# Side-chain swaps in a minibinder against an actinomycete metal-sulfur cluster biosynthetic enzyme

Target enzyme: MITIDEVRAALRGVADPCAIATGAPVDIVDMGLIQAIDVTAGAVTVTLRLTSPFCMQIGLMSEQIGKALRRLPDVADVRVEVDHLAEWMPEMMDPQAQERLRRIRPLGLVAR

Starting minibinder, 81 residues: GEEIEEEEFLEEVEFLINHRGQIVRVRARVYRVRFRSGRILYAIEFEANYNGRDIVETKWVWRRPTEDRIIFYFDLFGILQ

This is the structural model for those sequences.
Amino acid sequence: MITIDEVRAALRGVADPCAIATGAPVDIVDMGLIQAIDVTAGAVTVTLRLTSPFCMQIGLMSEQIGKALRRLPDVADVRVEVDHLAEWMPEMMDPQAQERLRRIRPLGLVAR
Amino acid sequence: GEEIEEEEFLEEVEFLINHRGQIVRVRARVYRVRFRSGRILYAIEFEANYNGRDIVETKWVWRRPTEDRIIFYFDLFGILQ
């Protein structure tokens, strides 16, 4: 039956609408937004953490997650939940995605 | 909504970035904000002049950011689009 790893792979088709990275959109898995995935008898629940306490794009993200997961065999129900107590930090990003974003650096800090 | 009880200015950071071939000076002001619930969050108020427009944007984060992280957030949140 469908595995957590297969669900995670499908979620890589969903870009993060709450954050825009210059030159390189990042999917919600690489952004570290996935707090938990539960698979029980064809019901999939994805629990998210958000990059900012006041991200208002949950509806769009839920819709995109639902579309991506309903393409999978044996998935009958998809629920998306948010853990508002989970604190996202940049270190939760995939290291290669974080490295790409960090290569965009200032030309120099302004002297005081 | 959630009511702010106290705001405290913590620091100001200035940095230069190259955005689409232009050098942009960015000023970021960091505040610690306590809400009536006891919740503490951090606000980063970004200010820049880009293409003749004054841009002021506030972004909220959970922990007090370091200077490197302030710059990272500026880029991540697409402040200049």

The site spans target loops around Cys18–Thr22, Leu50–Phe54 and Ala86–Met89, a largely nonpolar surface including Met31, Pro90, Met93 and Leu101, and the tail from Ile104 to Arg112. The binder lays its first strand along this tail and its helix against the nonpolar surface.

All structures and outcomes here are computed predictions, with no laboratory measurement behind them. Each candidate makes swaps in the best binder so far, called the baseline.

## 1. Candidate L76F, F77V

In the binder's helix, Leu76 rests on target Ala19, Met31 and Trp88 and shares a backbone hydrogen bond with Ile20, while binder Phe77 only grazes the site. Predicted binding is reduced, and the starting design remains the baseline. The binder shifts, with Phe76 retaining only target Met31 and Val77 brushing target Thr22. A rigid ring may fit less well than leucine, although either swap could be responsible.

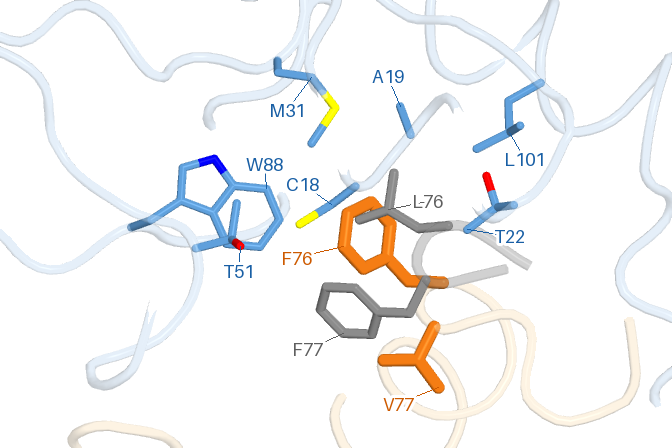
L76F and F77V near target Ala19, Thr22, Met31 and Trp88, with old side chains gray, new ones orange and target residues blue. These views use one predicted model apiece and draw its polar contacts as dashes; a bond that most other predictions lack is treated as absent in the text.

## 2. Candidate W62F, E67D

Binder loop residue Trp62 lies against target Leu50–Pro53, Glu87 and Trp88, and helix residue Glu67 touches target Leu109. The pair improves predicted binding and is carried forward. Phe62 keeps most of the packing, while Asp67 and binder Glu11 gain salt bridges to target Arg112. The smaller ring, the new charge pairing or both may contribute.

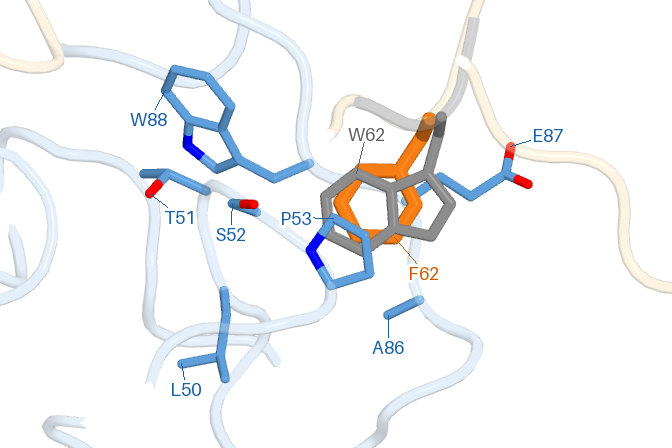
W62F beside target Leu50–Pro53, Glu87 and Trp88.

## 3. Candidate R39V, R64D

Arg39, in the binder's third strand, hydrogen-bonds to the backbone of target His84, and loop residue Arg64 sits near the like charge of target Arg112. Predicted binding is greatly reduced, so neither swap is kept. The new residues find no lasting partners, the pose moves, and binder Arg63 loses its salt bridge to target Glu87. That disruption may outweigh any relief of repulsion.

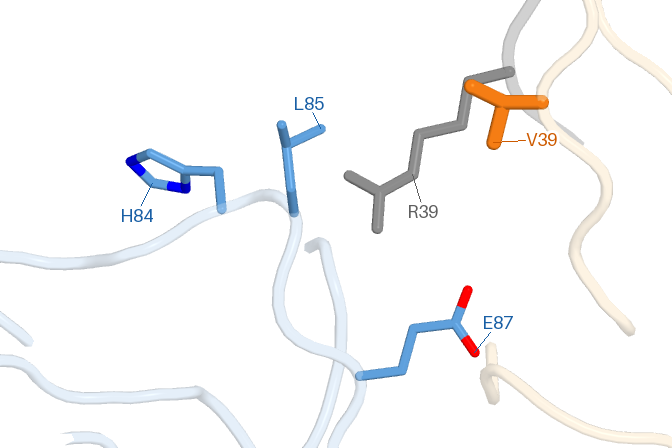
R39V near target His84, Leu85 and Glu87.

## 4. Candidate I17Y, W60Q, Y73M

In the binder, first-strand Ile17 grazes target Arg105, and helical Tyr73 rests on target Pro90. Fourth-strand Trp60 covers target Pro53 and Phe54, its backbone bonding to target Ser52. A large reduction in predicted binding leaves the baseline in place. The candidate cannot be positioned reliably, so its contacts are unknown, but lost aromatic packing is a plausible cause.

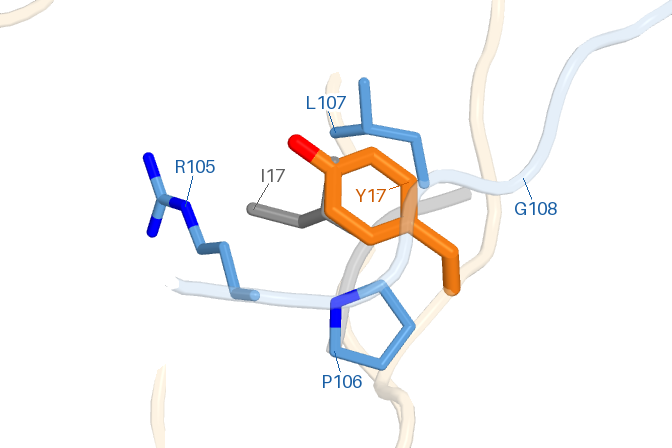
I17Y, overlaid on the baseline's pose, beside target Arg105–Gly108.

## 5. Candidate F62Y, D75W

Binder Phe62 contacts target Ser52, Pro53, Glu87 and Trp88, while helical Asp75 scarcely reaches target Ala21, Thr22 and Leu101. Predicted binding is improved, and this becomes the baseline. Tyr62 preserves the packing and hydrogen-bonds to the backbone of target Leu50. Trp75 lies on target Ile104 and bonds to its backbone. Both rings combine a broad surface with a hydrogen-bond donor, which may explain their joint benefit.

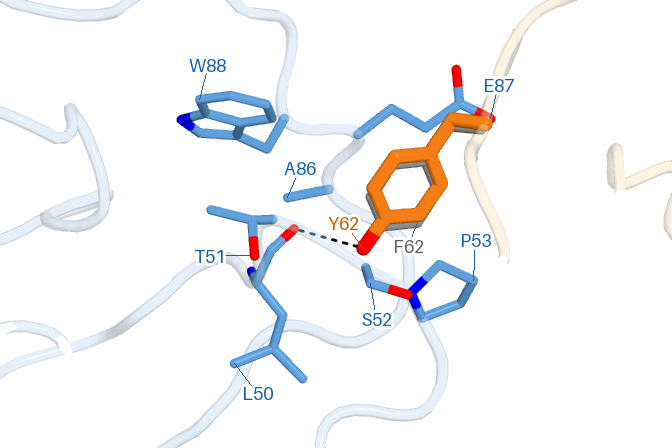
F62Y among target Leu50, Ser52, Pro53, Glu87 and Trp88.

## 6. Candidate S37G, Y62L, I70T

The binder's loop residue Ser37 and helical Ile70 have no stable target contact, whereas Tyr62 bridges two target loops. These swaps sharply reduce predicted binding and are dropped. No dependable pose emerges. Losing the tyrosine's contacts could matter, as could a loosening of the binder's fold by glycine and threonine.

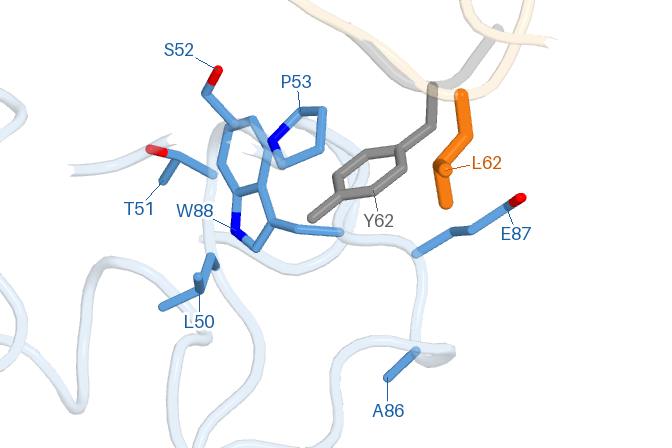
Y62L, overlaid on the baseline's pose, near target Leu50, Pro53 and Trp88.

## 7. Candidate N18L, F77I

Asn18, in the binder's first strand, lightly touches target Leu107, and binder Phe77 rests on target Ser52. Predicted binding is much reduced, and the baseline stands. Leu18 now packs against target Leu107, while Ile77 merely brushes target Ile20. A β-branched residue may sit poorly in the helix, but the contacts do not explain so large a loss.

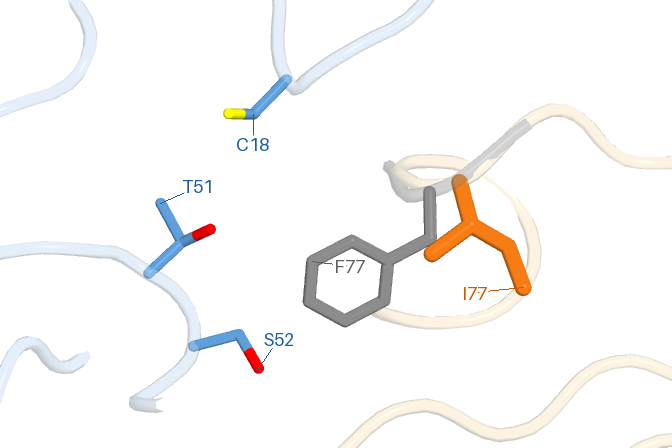
F77I near target Cys18, Thr51 and Ser52.

## 8. Candidate L16M, F77N

Binder Leu16 pairs its backbone with target Leu107 and Gly108 and touches Val110, while binder Phe77 meets target Ser52. The result is strongly reduced predicted binding, and both swaps are discarded. Met16 keeps the backbone pairing without the packing, Asn77 has no steady partner, and the salt bridges to target Arg112 disappear. Losses at both helix and strand may add up.

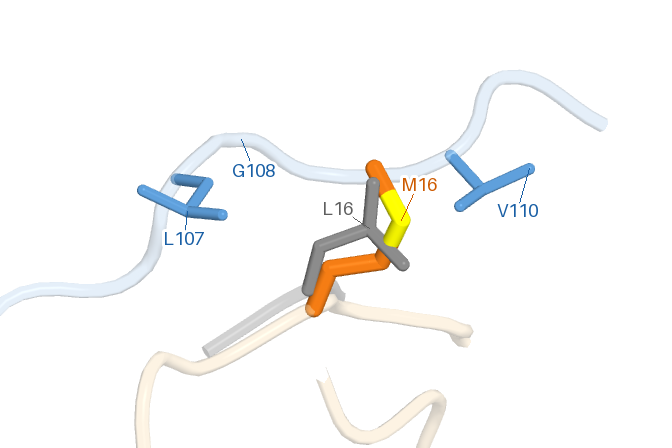
L16M beside target Leu107, Gly108 and Val110.

## 9. Candidate I17V, I23M

Binder Ile17 lies on target Pro106, and second-strand Ile23 on target Leu107. Predicted binding is essentially unchanged, and the baseline is retained. Neither replacement holds a contact, though binder Trp75 gains packing with target Arg105. These isoleucine contacts appear dispensable or easily offset.

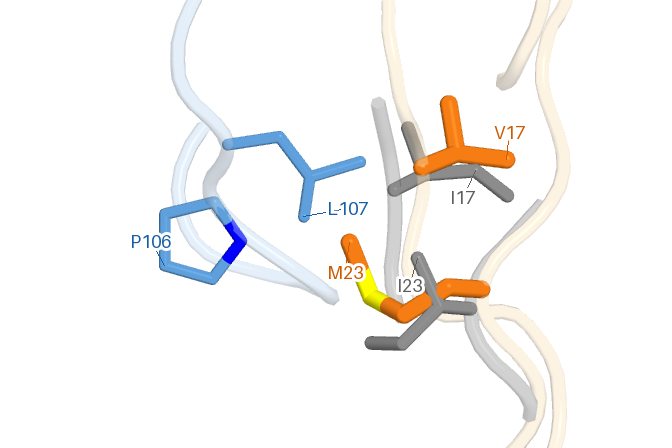
I17V and I23M near target Pro106 and Leu107.

## 10. Candidate Y62I, Q81S

Binder Tyr62 bonds to target Leu50 and packs around Pro53 and Trp88, while the binder's terminal Gln81 has no regular partner. With predicted binding about unchanged, the baseline stays. Ile62 only skims target His84, Ala86 and Glu87, and Ser81 grazes target Arg105. The binder shifts so that its Leu16 pairs with target Val110 and Ala111, an alternative strand alignment that may compensate for the missing ring.

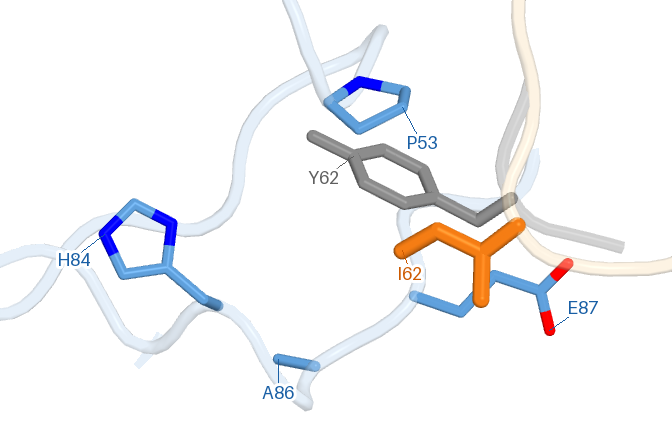
Y62I near target Pro53, His84, Ala86 and Glu87, with the old binder overlaid on the new pose.

## 11. Candidate Y62W, D67E

These swaps restore starting residues, replacing Tyr62, which bonds to target Leu50, and Asp67, which pairs with target Arg112. Predicted binding is reduced, so the reversal is not adopted. Trp62 packs broadly but lacks the hydrogen bond. Glu67 keeps its salt bridge, although binder Glu11 loses its own. The hydroxyl, the shorter acid or both probably suit this pose better.

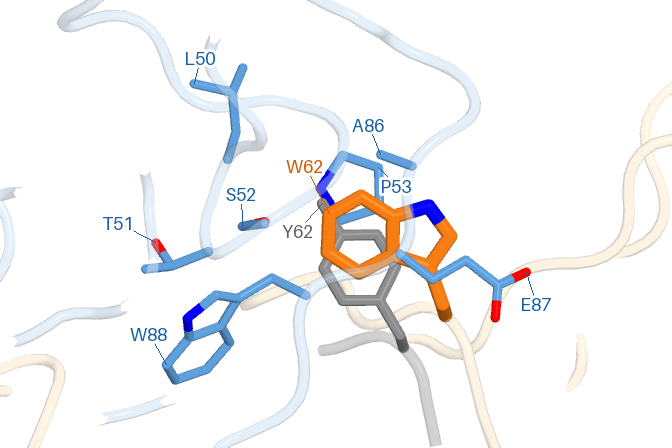
Y62W beside target Leu50–Pro53, Glu87 and Trp88.

## 12. Candidate L16M, F77H

Binder Leu16 runs alongside target Leu107, Gly108 and Val110, and binder Phe77 touches target Ser52. Predicted binding is roughly unchanged, leaving the baseline as it is. In a shifted pose, Met16 pairs with the backbone of target Val110 and Ala111, and His77 makes no persistent contact. Only position 77 differs from candidate 8, so histidine is better tolerated than asparagine here, perhaps because a ring better preserves the binder's local structure.

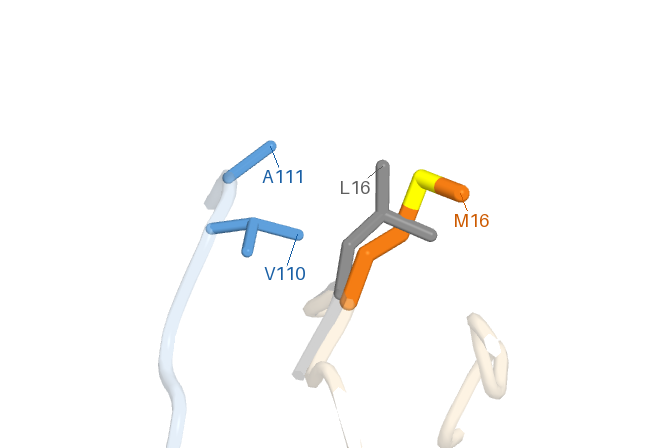
L16M near target Val110 and Ala111, with the old binder overlaid on the new pose.

## 13. Candidate E12P, F35Y

The binder's first-strand Glu12 just reaches target Arg112, and second-strand Phe35 leans on target Phe54. The swaps leave predicted binding effectively unchanged and are not kept. Pro12 grazes target Ala111 and Arg112, and Tyr35 touches target Phe54 only lightly. Both positions seem peripheral.

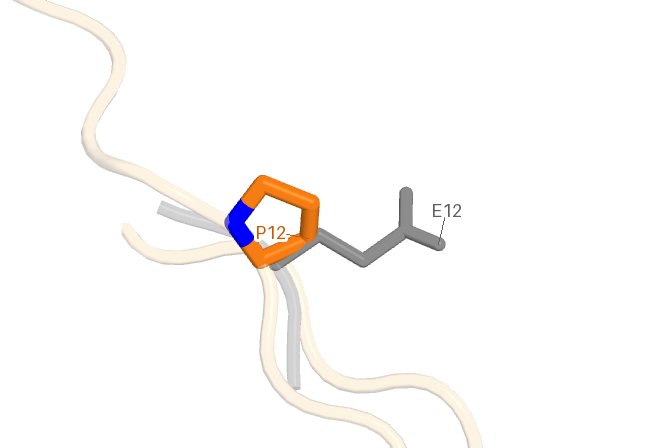
E12P, with no target residue close enough to be drawn.

## 14. Candidate F15S, W75V

Phe15, in the binder's first strand, covers target Leu109, while binder Trp75 packs against and bonds to target Ile104. Predicted binding is reduced, and the baseline holds. Ser15 makes only glancing contacts, Val75 keeps the packing without the hydrogen bond, and the salt bridges to target Arg112 are lost. The smaller side chains probably hold the target's tail less securely.

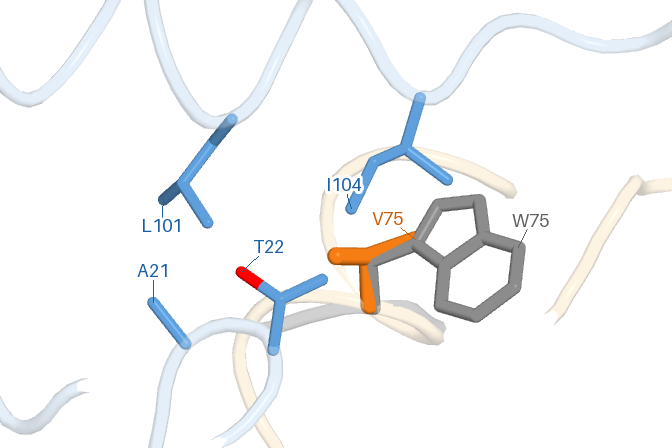
W75V among target Ala21, Thr22, Leu101 and Ile104.

## 15. Candidate N18L, L41Y, R69E

Binder Asn18 brushes target Leu107, and third-strand Leu41 lies on target Pro53 and Phe54. In the binder's helix, Arg69 touches target Pro90 and forms a salt bridge with Glu91. Together the swaps improve predicted binding, giving a new baseline. Leu18 packs against target Leu107, Tyr41 keeps the old contacts, and binder Asp68 gains a salt bridge to target Arg105. Glu69 now faces the like charge of target Glu91, so the gain may come despite that swap. Leu18 also appeared in candidate 7, which points to F77I as the likelier liability there.

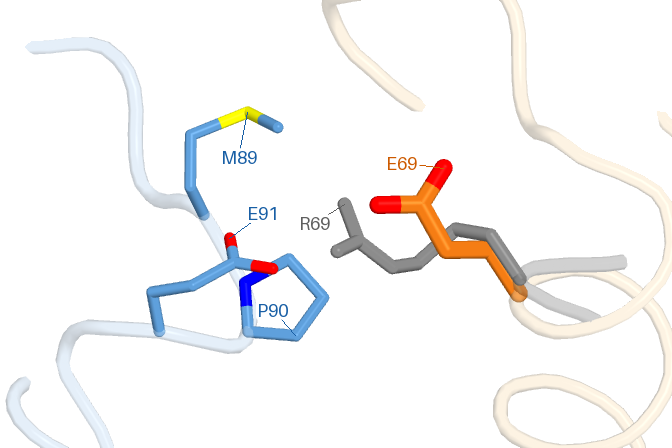
R69E near target Met89, Pro90 and Glu91.

## 16. Candidate R39L, L76K, L80G

Binder Arg39 has no steady contact in this baseline. Binder Leu76 nestles among target Met31, Trp88, Met93 and Leu101, and the backbone of binder Leu80, in the terminal loop, bonds to target Thr22. Predicted binding is greatly reduced, and the swaps are rejected. Leu39 stays unengaged, while Lys76 and Gly80 barely reach the target. Putting a charge in a hydrophobic pocket is the likeliest cause, though it is not tested alone.

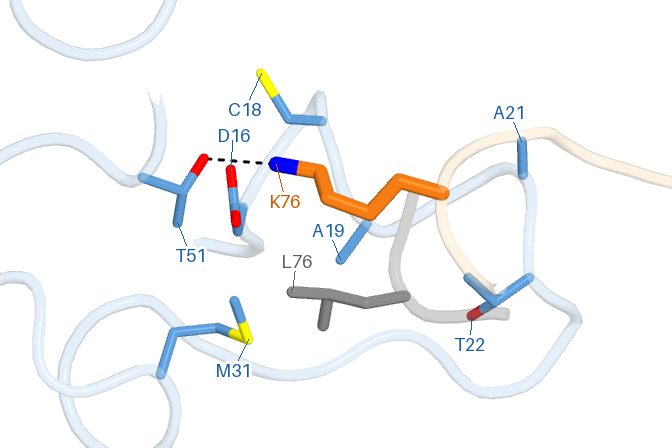
L76K near target Asp16, Cys18, Ala19, Thr22 and Met31.

## The resulting design and what the predictions favor

Candidate 15 is the best overall, with predicted binding greatly improved over the start. It carries N18L, L41Y, W62Y, E67D, R69E and D75W.

Final sequence: GEEIEEEEFLEEVEFLILHRGQIVRVRARVYRVRFRSGRIYYAIEFEANYNGRDIVETKWVYRRPTDDEIIFYFWLFGILQ

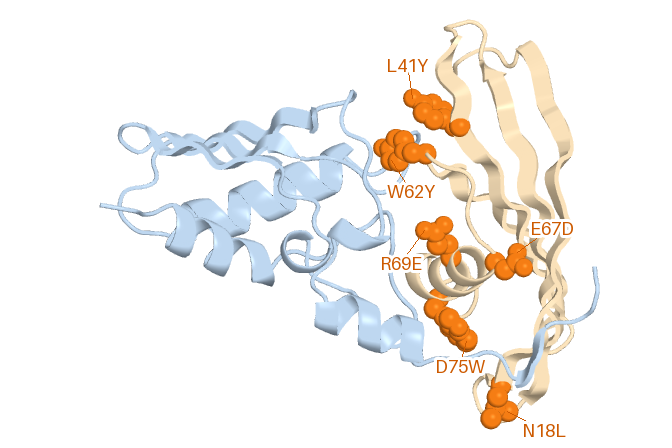
The final complex, with the target pale blue, the binder pale orange and side chains that differ from the start as orange spheres.

Because swaps were always made in groups, preferences at single positions are inferences. On the binder's helix, the predictions favor leucine at 76 in the target's Met31–Trp88 pocket and tryptophan at 75 against target Ile104. Binder Phe72, never varied, covers target Pro90, Met93 and Leu101. Around target Pro53, they favor aromatic residues at binder positions 41, 60 and 62, with Tyr62 adding hydrogen bonds to the target's backbone. Isoleucine at 62 is tolerated in a shifted pose.

Along the target's tail, the favored arrangement is backbone pairing through binder positions 14 and 16, with nonpolar side chains at 15 and 18. Salt bridges join binder Arg63 to target Glu87 and binder Asp68 to target Arg105. Binder Asp67 arrives with an improvement, although its bridge to target Arg112 is absent from the final model.

The predictions disfavor candidates with lysine or phenylalanine at 76, or with valine, isoleucine or asparagine replacing the ring at 77. They also argue against removing the aromatic pairs at 60 and 73 or at 15 and 75, and against replacing both arginines at 39 and 64.